Nanobody substitutions against archaeal RadB

The target is RadB, a DNA repair and recombination protein from Archaea. The nanobody binder is modelled on a site made of helices, strands and loops, where charged side chains lie among aromatic and aliphatic ones.

Target sequence: MDTRIGTGSDLFDELLAGGYEKDVITTVYGPAGSGKTNLCLMLMAAFSGKKTIVFIDTEGSFSLERLKQITPDYEAVMSKSIFFKPTNFEEQKEIFSKLKEVVEENIGLVILDSVAMLYRLEMGKSKDVYNVNKELGIQLSYLSEIARKKNIPVVVTNQVYSDFDNKDKVRMVGGDLLKYSSKCLIELQKVNGARTAILKKHRSLPDGKQIFFKIINEGIKKVEEKN

Starting nanobody: ELQLVESGGGLVQAGGSLTVSCAASGSTFSDYNVGWSRQAPGKERELVAEISKRGNTKYADTVKGRFTISRDNAKNTLYLQMNSLKPEDTAMYYCAADREGGGDLGGYDYWGQGTQVTVSG

Predicted complex (target, then binder):
């Protein structure tokens, strides 16, 4: 219990045997509309105590109006949160320099929504793709270091694309860097008007466990798999 | 660790043909999905042609019918045969590889440094 932090959902707490692990990166990945940002906001709302929440929003998806729907305590959540809103990959890189300063503070949670969107845009524009890929690796290594040294959860979200050989399968942007940096991988899917979360990797839990849910005003709601 | 080195770039007249190659070393080439991307001056990088470790191919619409990707696992080499070249094909051409990825630029972890193809006329 002391090694985990609640997700803000009894259903996701069940999937993860109590919640997100401290000291590791958890990656939540899936297509647009699959619930990634909702999970980030639910985690913010559930985060207790006076330690600082760091929220890095590359998607522009954070909404105070949405947070108000999830928790009546939104003012307290906002008062302990530091937001970064980078618009390009260089600005994202600069945030990691600022995180060194914030790690000297009383940080309790880091959320990055999403980790690879600006990386992928930079891959399209840069003449130096090798160094763009290397920089993403440096950032992920640093997030791992923060999680371990401060004993806090780091939760990142990520985009997907269709697998080359199997169009029913998705792959994460950033490939092996994300796969090996994260000790927990949760795949979100959209299925017939509902959502599925599948545990793909965990240090102590078997892979393949899944849950079914809908996004509602107050967060998420359990749904049974249709017959 | 996989290393990728492109060659065969150069100057060619419009309507001509050119083959670029990518030599792989330092790992088992047949375990990788591989592909070609290109970046023209002032434009975004785009995937041009890809071939999976199972042999499936995919082409950008802009090169379909003109370009052919192939691989020779015995020689650890990836090829791109480019026919009916247009000035718009002028770009730096990059080889890319990944054990699992493909279909997107962000799905490749290994990259070469590129070979320049310039189409005049």
């Amino acid at each position: 219990m002391d090694t985990r932090i609640g997700t803000g959902s009894d259903l996701f707490d069940e999937l993860l045997a109590g919640g997100y692990e401290k000291d590791v990166i958890t990656t939540v990945y899936g297509p647009a509309g699959s619930g990634k940002t909702n999970l980030c906001l639910m985690l913010m709302a559930a985060f207790s105590g006076k330690k600082t929440i760091v929220f890095i929003d590359t998607e522009g998806s954070f909404s105070l109006e949405r947070l108000k729907q999830i928790t009546p305590d939104y003012e307290a959540v906002m008062s302990k949160s530091i937001f970064f809103k980078p618009t390009n990959f260089e600005e994202q890189k600069e945030i990691f320099s600022k995180l060194k300063e914030v790690v000297e503070e009383n940080i309790g949670l880091v959320i990055l929504d999403s980790v690879a969107m600006l990386y992928r845009l930079e891959m399209g524009k840069s003449k130096d793709v090798y160094n763009v890929n290397k920089e993403l690796g440096i950032q992920l290594s640093y997030l791992s270091e923060i999680a371990r040294k401060k004993n806090i959860p780091v939760v990142v979200t990520n985009q997907v694309y269709s697998d080359f050989d199997n169009k029913d399968k998705v792959r994460m942007v950033g490939g092996d860097l994300l796969k090996y940096s994260s000790k927990c991988l949760i795949e979100l899917q959209k299925v017939n008007g509902a959502r599925t979360a599948i545990l793909k990797k965990h240090r102590s839990l078997p892979d393949g466990k899944q849950i079914f849910f809908k996004i509602i005003n107050e967060g998420i709601k359990k749904v049974e798999e249709k017959n | 660790e996989l290393q990728l080195v492109e060659s065969g770039g150069g100057l060619v007249q419009a309507g001509g043909s050119l083959t670029v190659s990518c030599a792989a070393s330092g790992s088992t080439f047949s375990d990788y999905n591989v592909g070609w991307s290109r970046q023209a001056p002032g434009k975004e990088r785009e995937l041009v042609a890809e071939i999976s470790k199972r042999g499936n191919t995919k082409y950008a619409d802009t090169v379909k019918g003109r370009f052919t990707i192939s691989r020779d696992n015995a020689k650890n080499t990836l090829y791109l045969q480019m026919n009916s070249l247009k000035p718009e094909d002028t770009a730096m051409y990059y080889c890319a590889a990944d054990r699992e990825g493909g279909g997107d630029l962000g799905g490749y972890d290994y990259w070469g440094q590129g070979t320049q193809v310039t189409v005049s006329g």

Nothing here is measured in a laboratory: the structures and the effect of every substitution are computed predictions. Numbering runs sequentially along each chain and follows no antibody scheme. The starting nanobody is the first working design, and it meets RadB through its framework and two variable loops, CDR2 and CDR3.

1. What does Lys58Arg + Gly102Leu do to the nanobody? Result: It becomes a far poorer predicted binder. Beforehand, Lys58 in CDR2 rests against RadB Phe164, and Gly102 in CDR3 grazes RadB Tyr161, Ser162 and Phe164. The variant cannot be placed reliably, so its contacts are unknown, and this trial alone cannot separate the two substitutions.

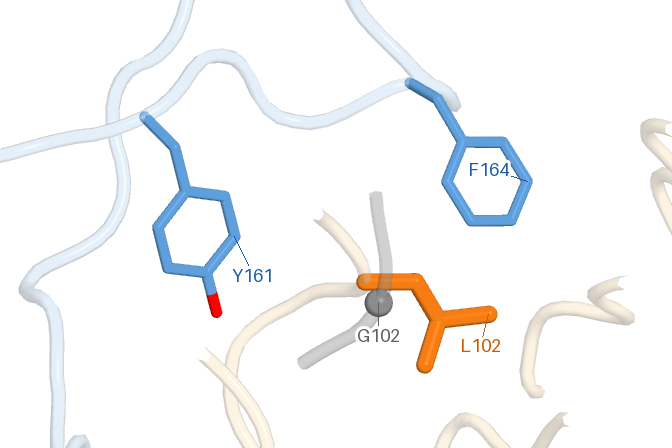
Gly102Leu is shown with RadB Tyr161 and Phe164, with the old residue gray, the new side chain orange and the target's residues blue. The close-ups each come from a single predicted structure, whose polar contacts are dashed; the text goes by what most predictions agree on, which may be fewer bonds.

2. How does Lys58Tyr + Gly107Phe fare? Result: This is a far poorer predicted binder and is set aside. Aromatic rings replace the lysine lying against RadB Phe164 and a CDR3 glycine that skims RadB Tyr161. No dependable complex emerges, so crowding by either ring is only a possibility.

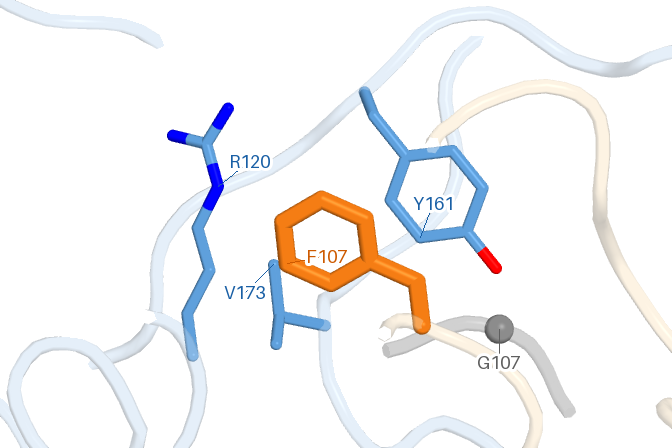
Gly107Phe is shown with RadB Arg120, Tyr161 and Val173.

3. What follows from Arg54Met + Gly107Asp? Result: The pair gives a much poorer predicted binder, and the working design stays. Arg54 in CDR2 originally brushes RadB Asp165, as Gly107 does RadB Tyr161. Removing a positive charge and adding a negative one may suit the site's acidic parts badly, but the variant's position is too uncertain to tell.

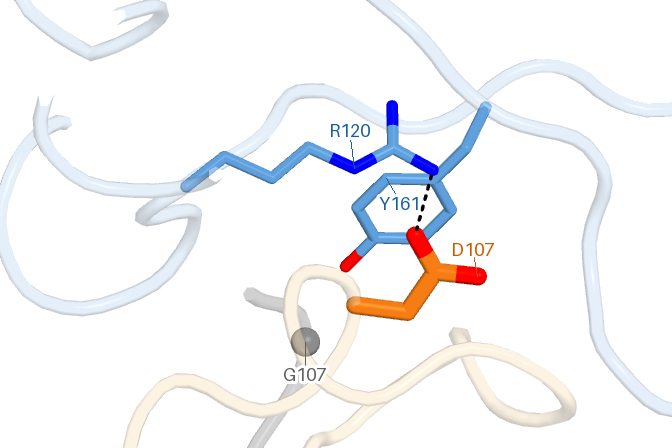
Gly107Asp is shown with RadB Arg120 and Tyr161.

4. What does Gly102Leu do alone? Result: It is enough to make a far poorer predicted binder, so glycine stays. The light contact with RadB Tyr161, Ser162 and Phe164 gives way to a complex with no trustworthy arrangement. The loop may need glycine's small size or its backbone freedom, and this substitution could account for trial 1.

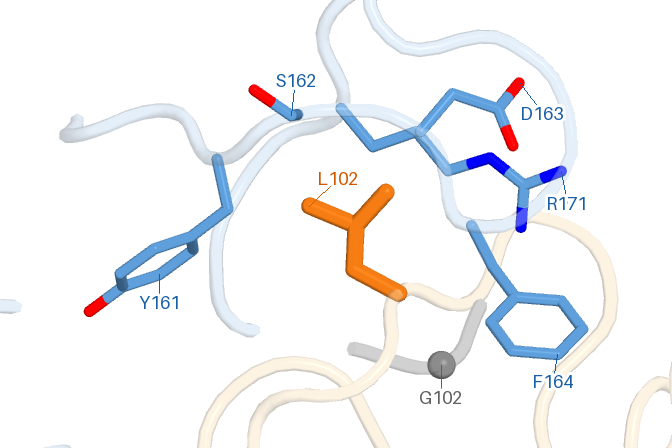
Gly102Leu is shown with RadB Tyr161, Ser162, Asp163, Phe164 and Arg171.

5. How does Gly102Pro compare with the working design? Result: It is a far poorer predicted binder and is dropped. The variant has no reliable placement. Proline restricts the backbone and lacks an amide hydrogen, so the outcome fits the inference that the loop needs a small, flexible residue beside RadB Tyr161.

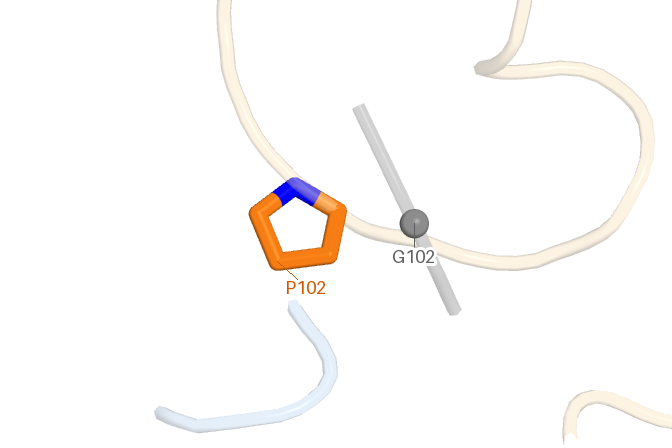
Gly102Pro is shown with no RadB residue near enough to be drawn.

6. What is the effect of Ser52Trp + Glu100Tyr? Result: A much poorer predicted binder emerges, and neither substitution is kept. Ser52 in CDR2 had touched RadB Phe164 and hydrogen-bonded to Asp165, while Glu100 in CDR3 had formed a salt bridge with RadB Arg171. Bulky rings could disrupt either polar pairing, although the new contacts cannot be established.

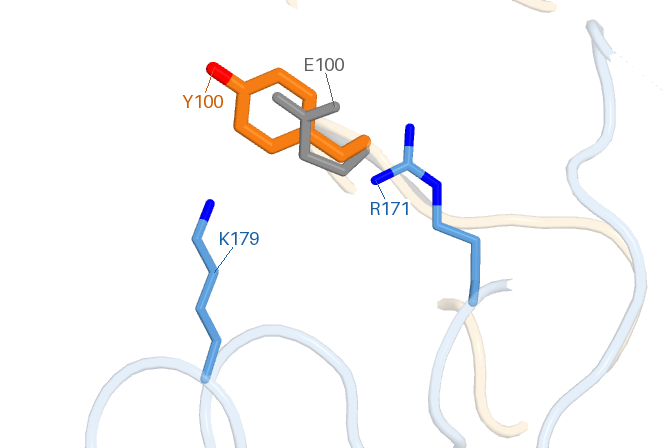
Glu100Tyr, overlaid on the earlier design's pose, is shown with RadB Arg171 and Lys179.

7. How does Lys58Arg + Asp98Ser fare? Result: It is a far better predicted binder and becomes the working design. Arg58 lies against RadB Phe164 just as lysine did. In CDR3, Asp98 held a negative charge near RadB Asp176, whereas neutral Ser98 makes no persistent contact. Elsewhere, binder Gln39 gains a hydrogen bond to the backbone of RadB Ser126, and binder Asp109 settles against Asp176. Relief of charge repulsion is a plausible reason, though the pair is tested together.

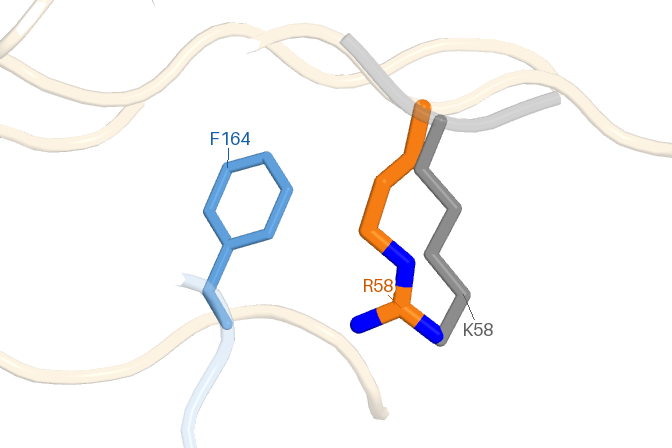
Lys58Arg is shown with RadB Phe164.

8. What follows from Thr28Ile + Asp109Leu? Result: The pair yields a better predicted binder, and both are carried forward. Position 28 in CDR1 has no lasting contact before or after. Asp109 in CDR3 hydrogen-bonded to the backbone of RadB Asp176 but also sat near its negative charge. Leu109 packs against RadB Asn133, Asp176 and Leu177, and its backbone hydrogen-bonds to Asn133. Binder Ser98 and the Glu100 backbone gain hydrogen bonds to Asp176, and Glu100 gains a salt bridge to RadB Lys179, while Gln39 loses its bond to Ser126. Exchanging repulsion for nonpolar packing may explain the gain.

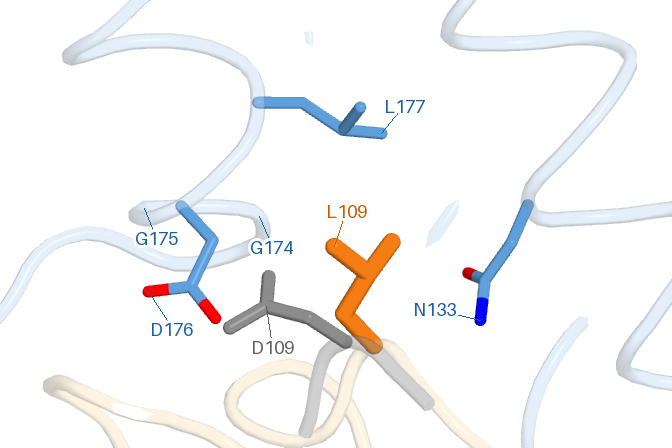
Asp109Leu is shown with RadB Asn133, Gly174, Gly175, Asp176 and Leu177.

9. What does Gly102Gln + Gly103Trp do in CDR3? Result: The variant is a far poorer predicted binder and is set aside. Gly102 had a backbone hydrogen bond to RadB Tyr161, and Gln102 both bonds to and packs against that residue. Gly103 skimmed RadB Tyr161 and Phe164, but Trp103 finds no stable partner. Despite some added packing, binder Glu100 loses backbone hydrogen bonds to RadB Arg171 and Asp176 and nears the latter's charge, and binder Leu105 leaves RadB Arg120. The larger residues seem to distort the loop.

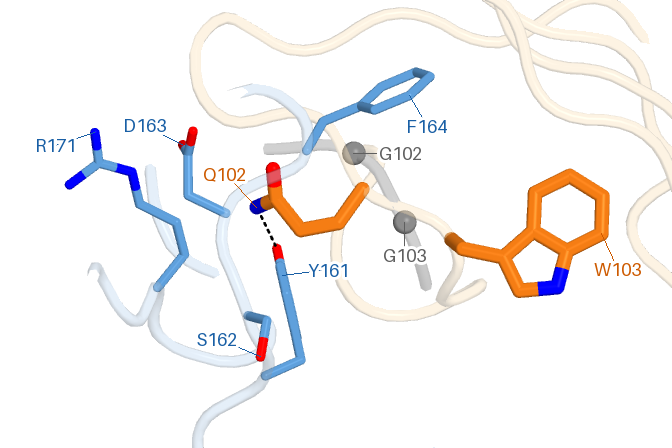
Gly102Gln + Gly103Trp is shown with RadB Tyr161, Ser162, Asp163, Phe164 and Arg171.

10. What is the effect of Ile28Thr + Arg58Lys? Result: This is a comparable predicted binder, and the working design keeps Ile28 and Arg58. Position 28 still lacks a lasting contact, and either residue at 58 meets RadB Phe164, although binder Glu100 loses its backbone bond to RadB Asp176. Since reversing both matters little, Asp98Ser and Asp109Leu probably drive the gains in trials 7 and 8.

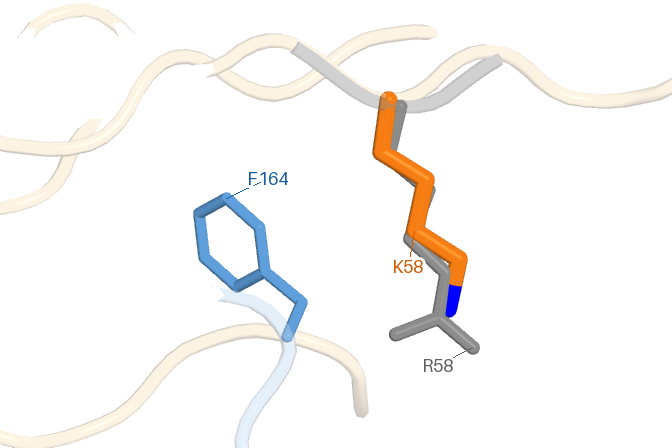
Arg58Lys is shown with RadB Phe164.

11. How does Ser52Asp + Leu109Asp fare? Result: It makes a far poorer predicted binder and is not kept. Asp52 still touches RadB Phe164, but faces Asp165 with a like charge where serine offered a hydrogen bond. Asp109 contacts RadB Gly175 and Asp176 and bonds to the latter's backbone, yet gives up Asn133 and Leu177 and again brings two acids together. Binder Ser98, Glu100 and Tyr108 each lose a hydrogen bond. Repulsion plausibly contributes at both positions.

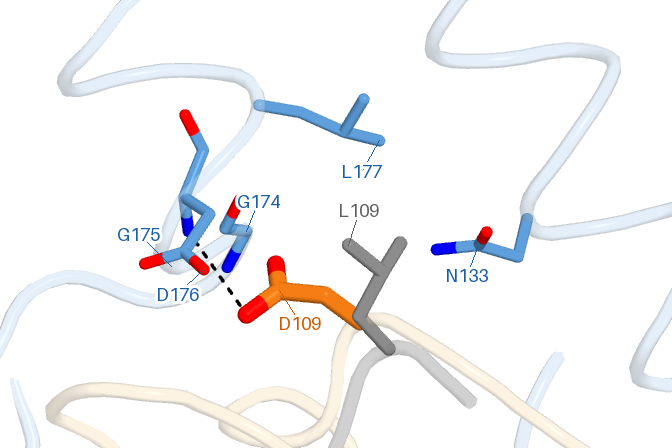
Leu109Asp is shown with RadB Asn133, Gly174, Gly175, Asp176 and Leu177.

12. What comes of Gly103Gln + Tyr108Thr in CDR3? Result: The nanobody becomes a much poorer predicted binder, so the working design stands. Gly103 had lightly touched RadB Tyr161 and Phe164, and Tyr108 had hydrogen-bonded to RadB Asn133 through its backbone, which threonine could also do. With no dependable model of the variant, the contacts do not explain the loss.

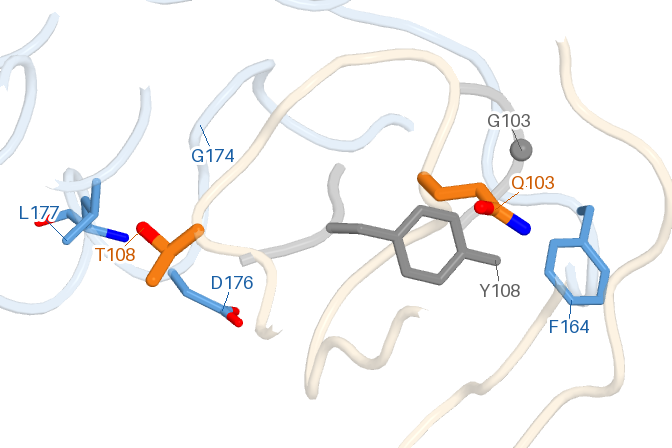
Gly103Gln + Tyr108Thr, overlaid on the earlier design's pose, is shown with RadB Phe164, Gly174, Asp176 and Leu177.

13. What does Asn56Ser + Gly107Phe do? Result: It produces a far poorer predicted binder and is dropped. In CDR2, Ser56 keeps asparagine's hydrogen bond to RadB Asp165 but not its packing. Where Gly107 only grazed RadB Tyr161, Phe107 presses against Tyr161, Arg171, Met172 and Val173. However, backbone hydrogen bonds vanish from binder Glu100 to RadB Arg171 and Asp176, and from binder Gly102 to Tyr161. The extra packing may come at the cost of the loop's fit.

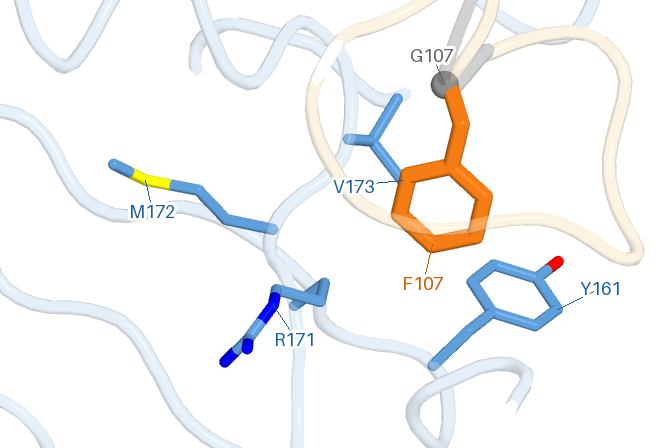
Gly107Phe is shown with RadB Tyr161, Arg171, Met172 and Val173.

14. What follows from Asp104Val in CDR3? Result: A far poorer predicted binder results, and aspartate stays. Both residues pack against RadB Arg120 and Tyr161, but only aspartate forms a salt bridge with Arg120. Neighbouring binder Leu105 also shifts from Arg120 to RadB Met123. Loss of the charge pair is the likely cause.

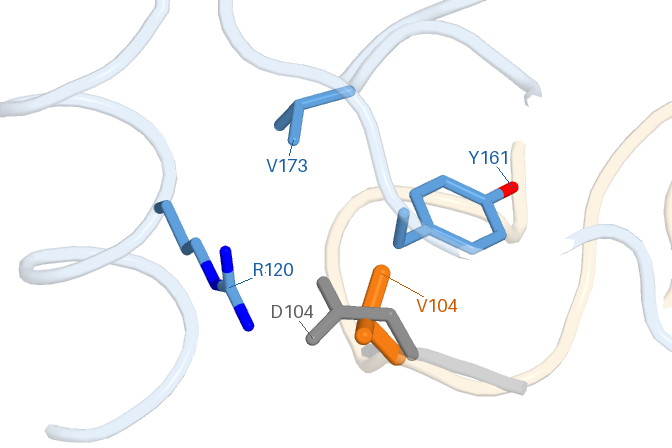
Asp104Val is shown with RadB Arg120, Tyr161 and Val173.

15. What is the effect of Glu50Asp in CDR2? Result: It gives a better predicted binder and joins the working design. The shorter acid still rests against RadB Phe164. Binder Ser52 and Arg54 gain packing with RadB Asp165, while binder Glu100 gains packing with RadB Asp176 and loses its salt bridge to Arg171. Shortening the side chain may let CDR2 sit closer.

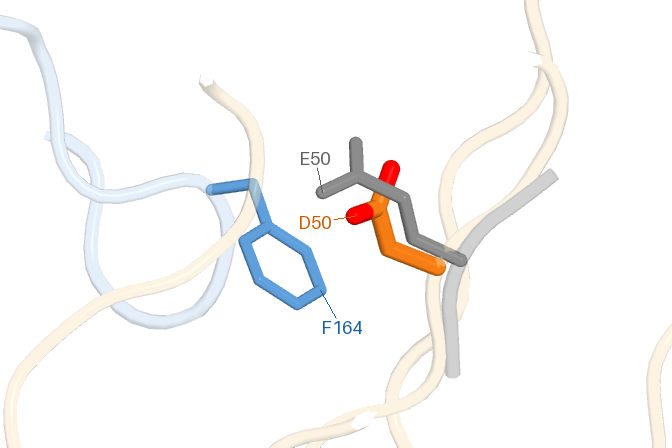
Glu50Asp is shown with RadB Phe164.

The best design overall carries Thr28Ile + Glu50Asp + Lys58Arg + Asp98Ser + Asp109Leu. It is a far better predicted binder than the start, and its interface is modelled with confidence.

Final nanobody: ELQLVESGGGLVQAGGSLTVSCAASGSIFSDYNVGWSRQAPGKERELVADISKRGNTRYADTVKGRFTISRDNAKNTLYLQMNSLKPEDTAMYYCAASREGGGDLGGYLYWGQGTQVTVSG

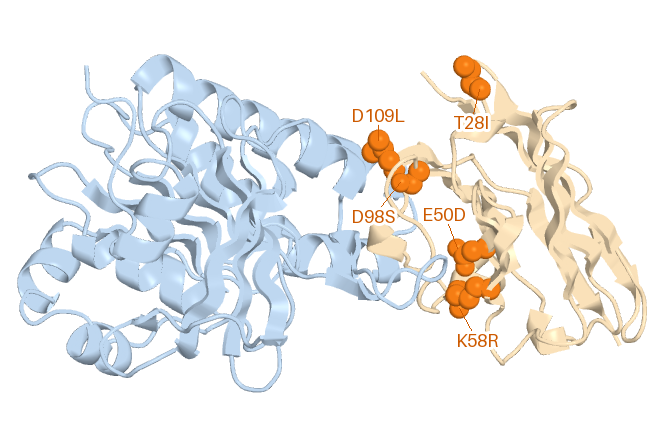
The whole final complex is shown with RadB pale blue, the nanobody pale orange and the side chains that differ from the start as orange spheres.

Against RadB, the predictions favor matching charge locally. In CDR3, they favor acidic Asp104 opposite RadB Arg120, but uncharged residues at 98 and 109 beside RadB Asp176: a small polar serine and a nonpolar leucine. Binder Glu100 pairs with RadB Lys179. In CDR2, they favor the shorter acid at 50 and accept lysine or arginine at 58, both positions lying against RadB Phe164, while polar Ser52, Arg54 and Asn56 engage RadB Asp165. Framework Gln39, Glu44, Arg45 and Trp111 contact the RadB stretch from Met123 to Val129, though no trial varies them.

The predictions disfavor aspartate at binder positions 52, 98 and 109, an inference from paired substitutions, and they disfavor exchanging the acid at 104 for valine. They also favor keeping the CDR3 glycines, most directly Gly102, since Gly103 and Gly107 are changed only in pairs. This loop appears to rely on backbone hydrogen bonds, and larger side chains at those glycines are best avoided even when they add contacts.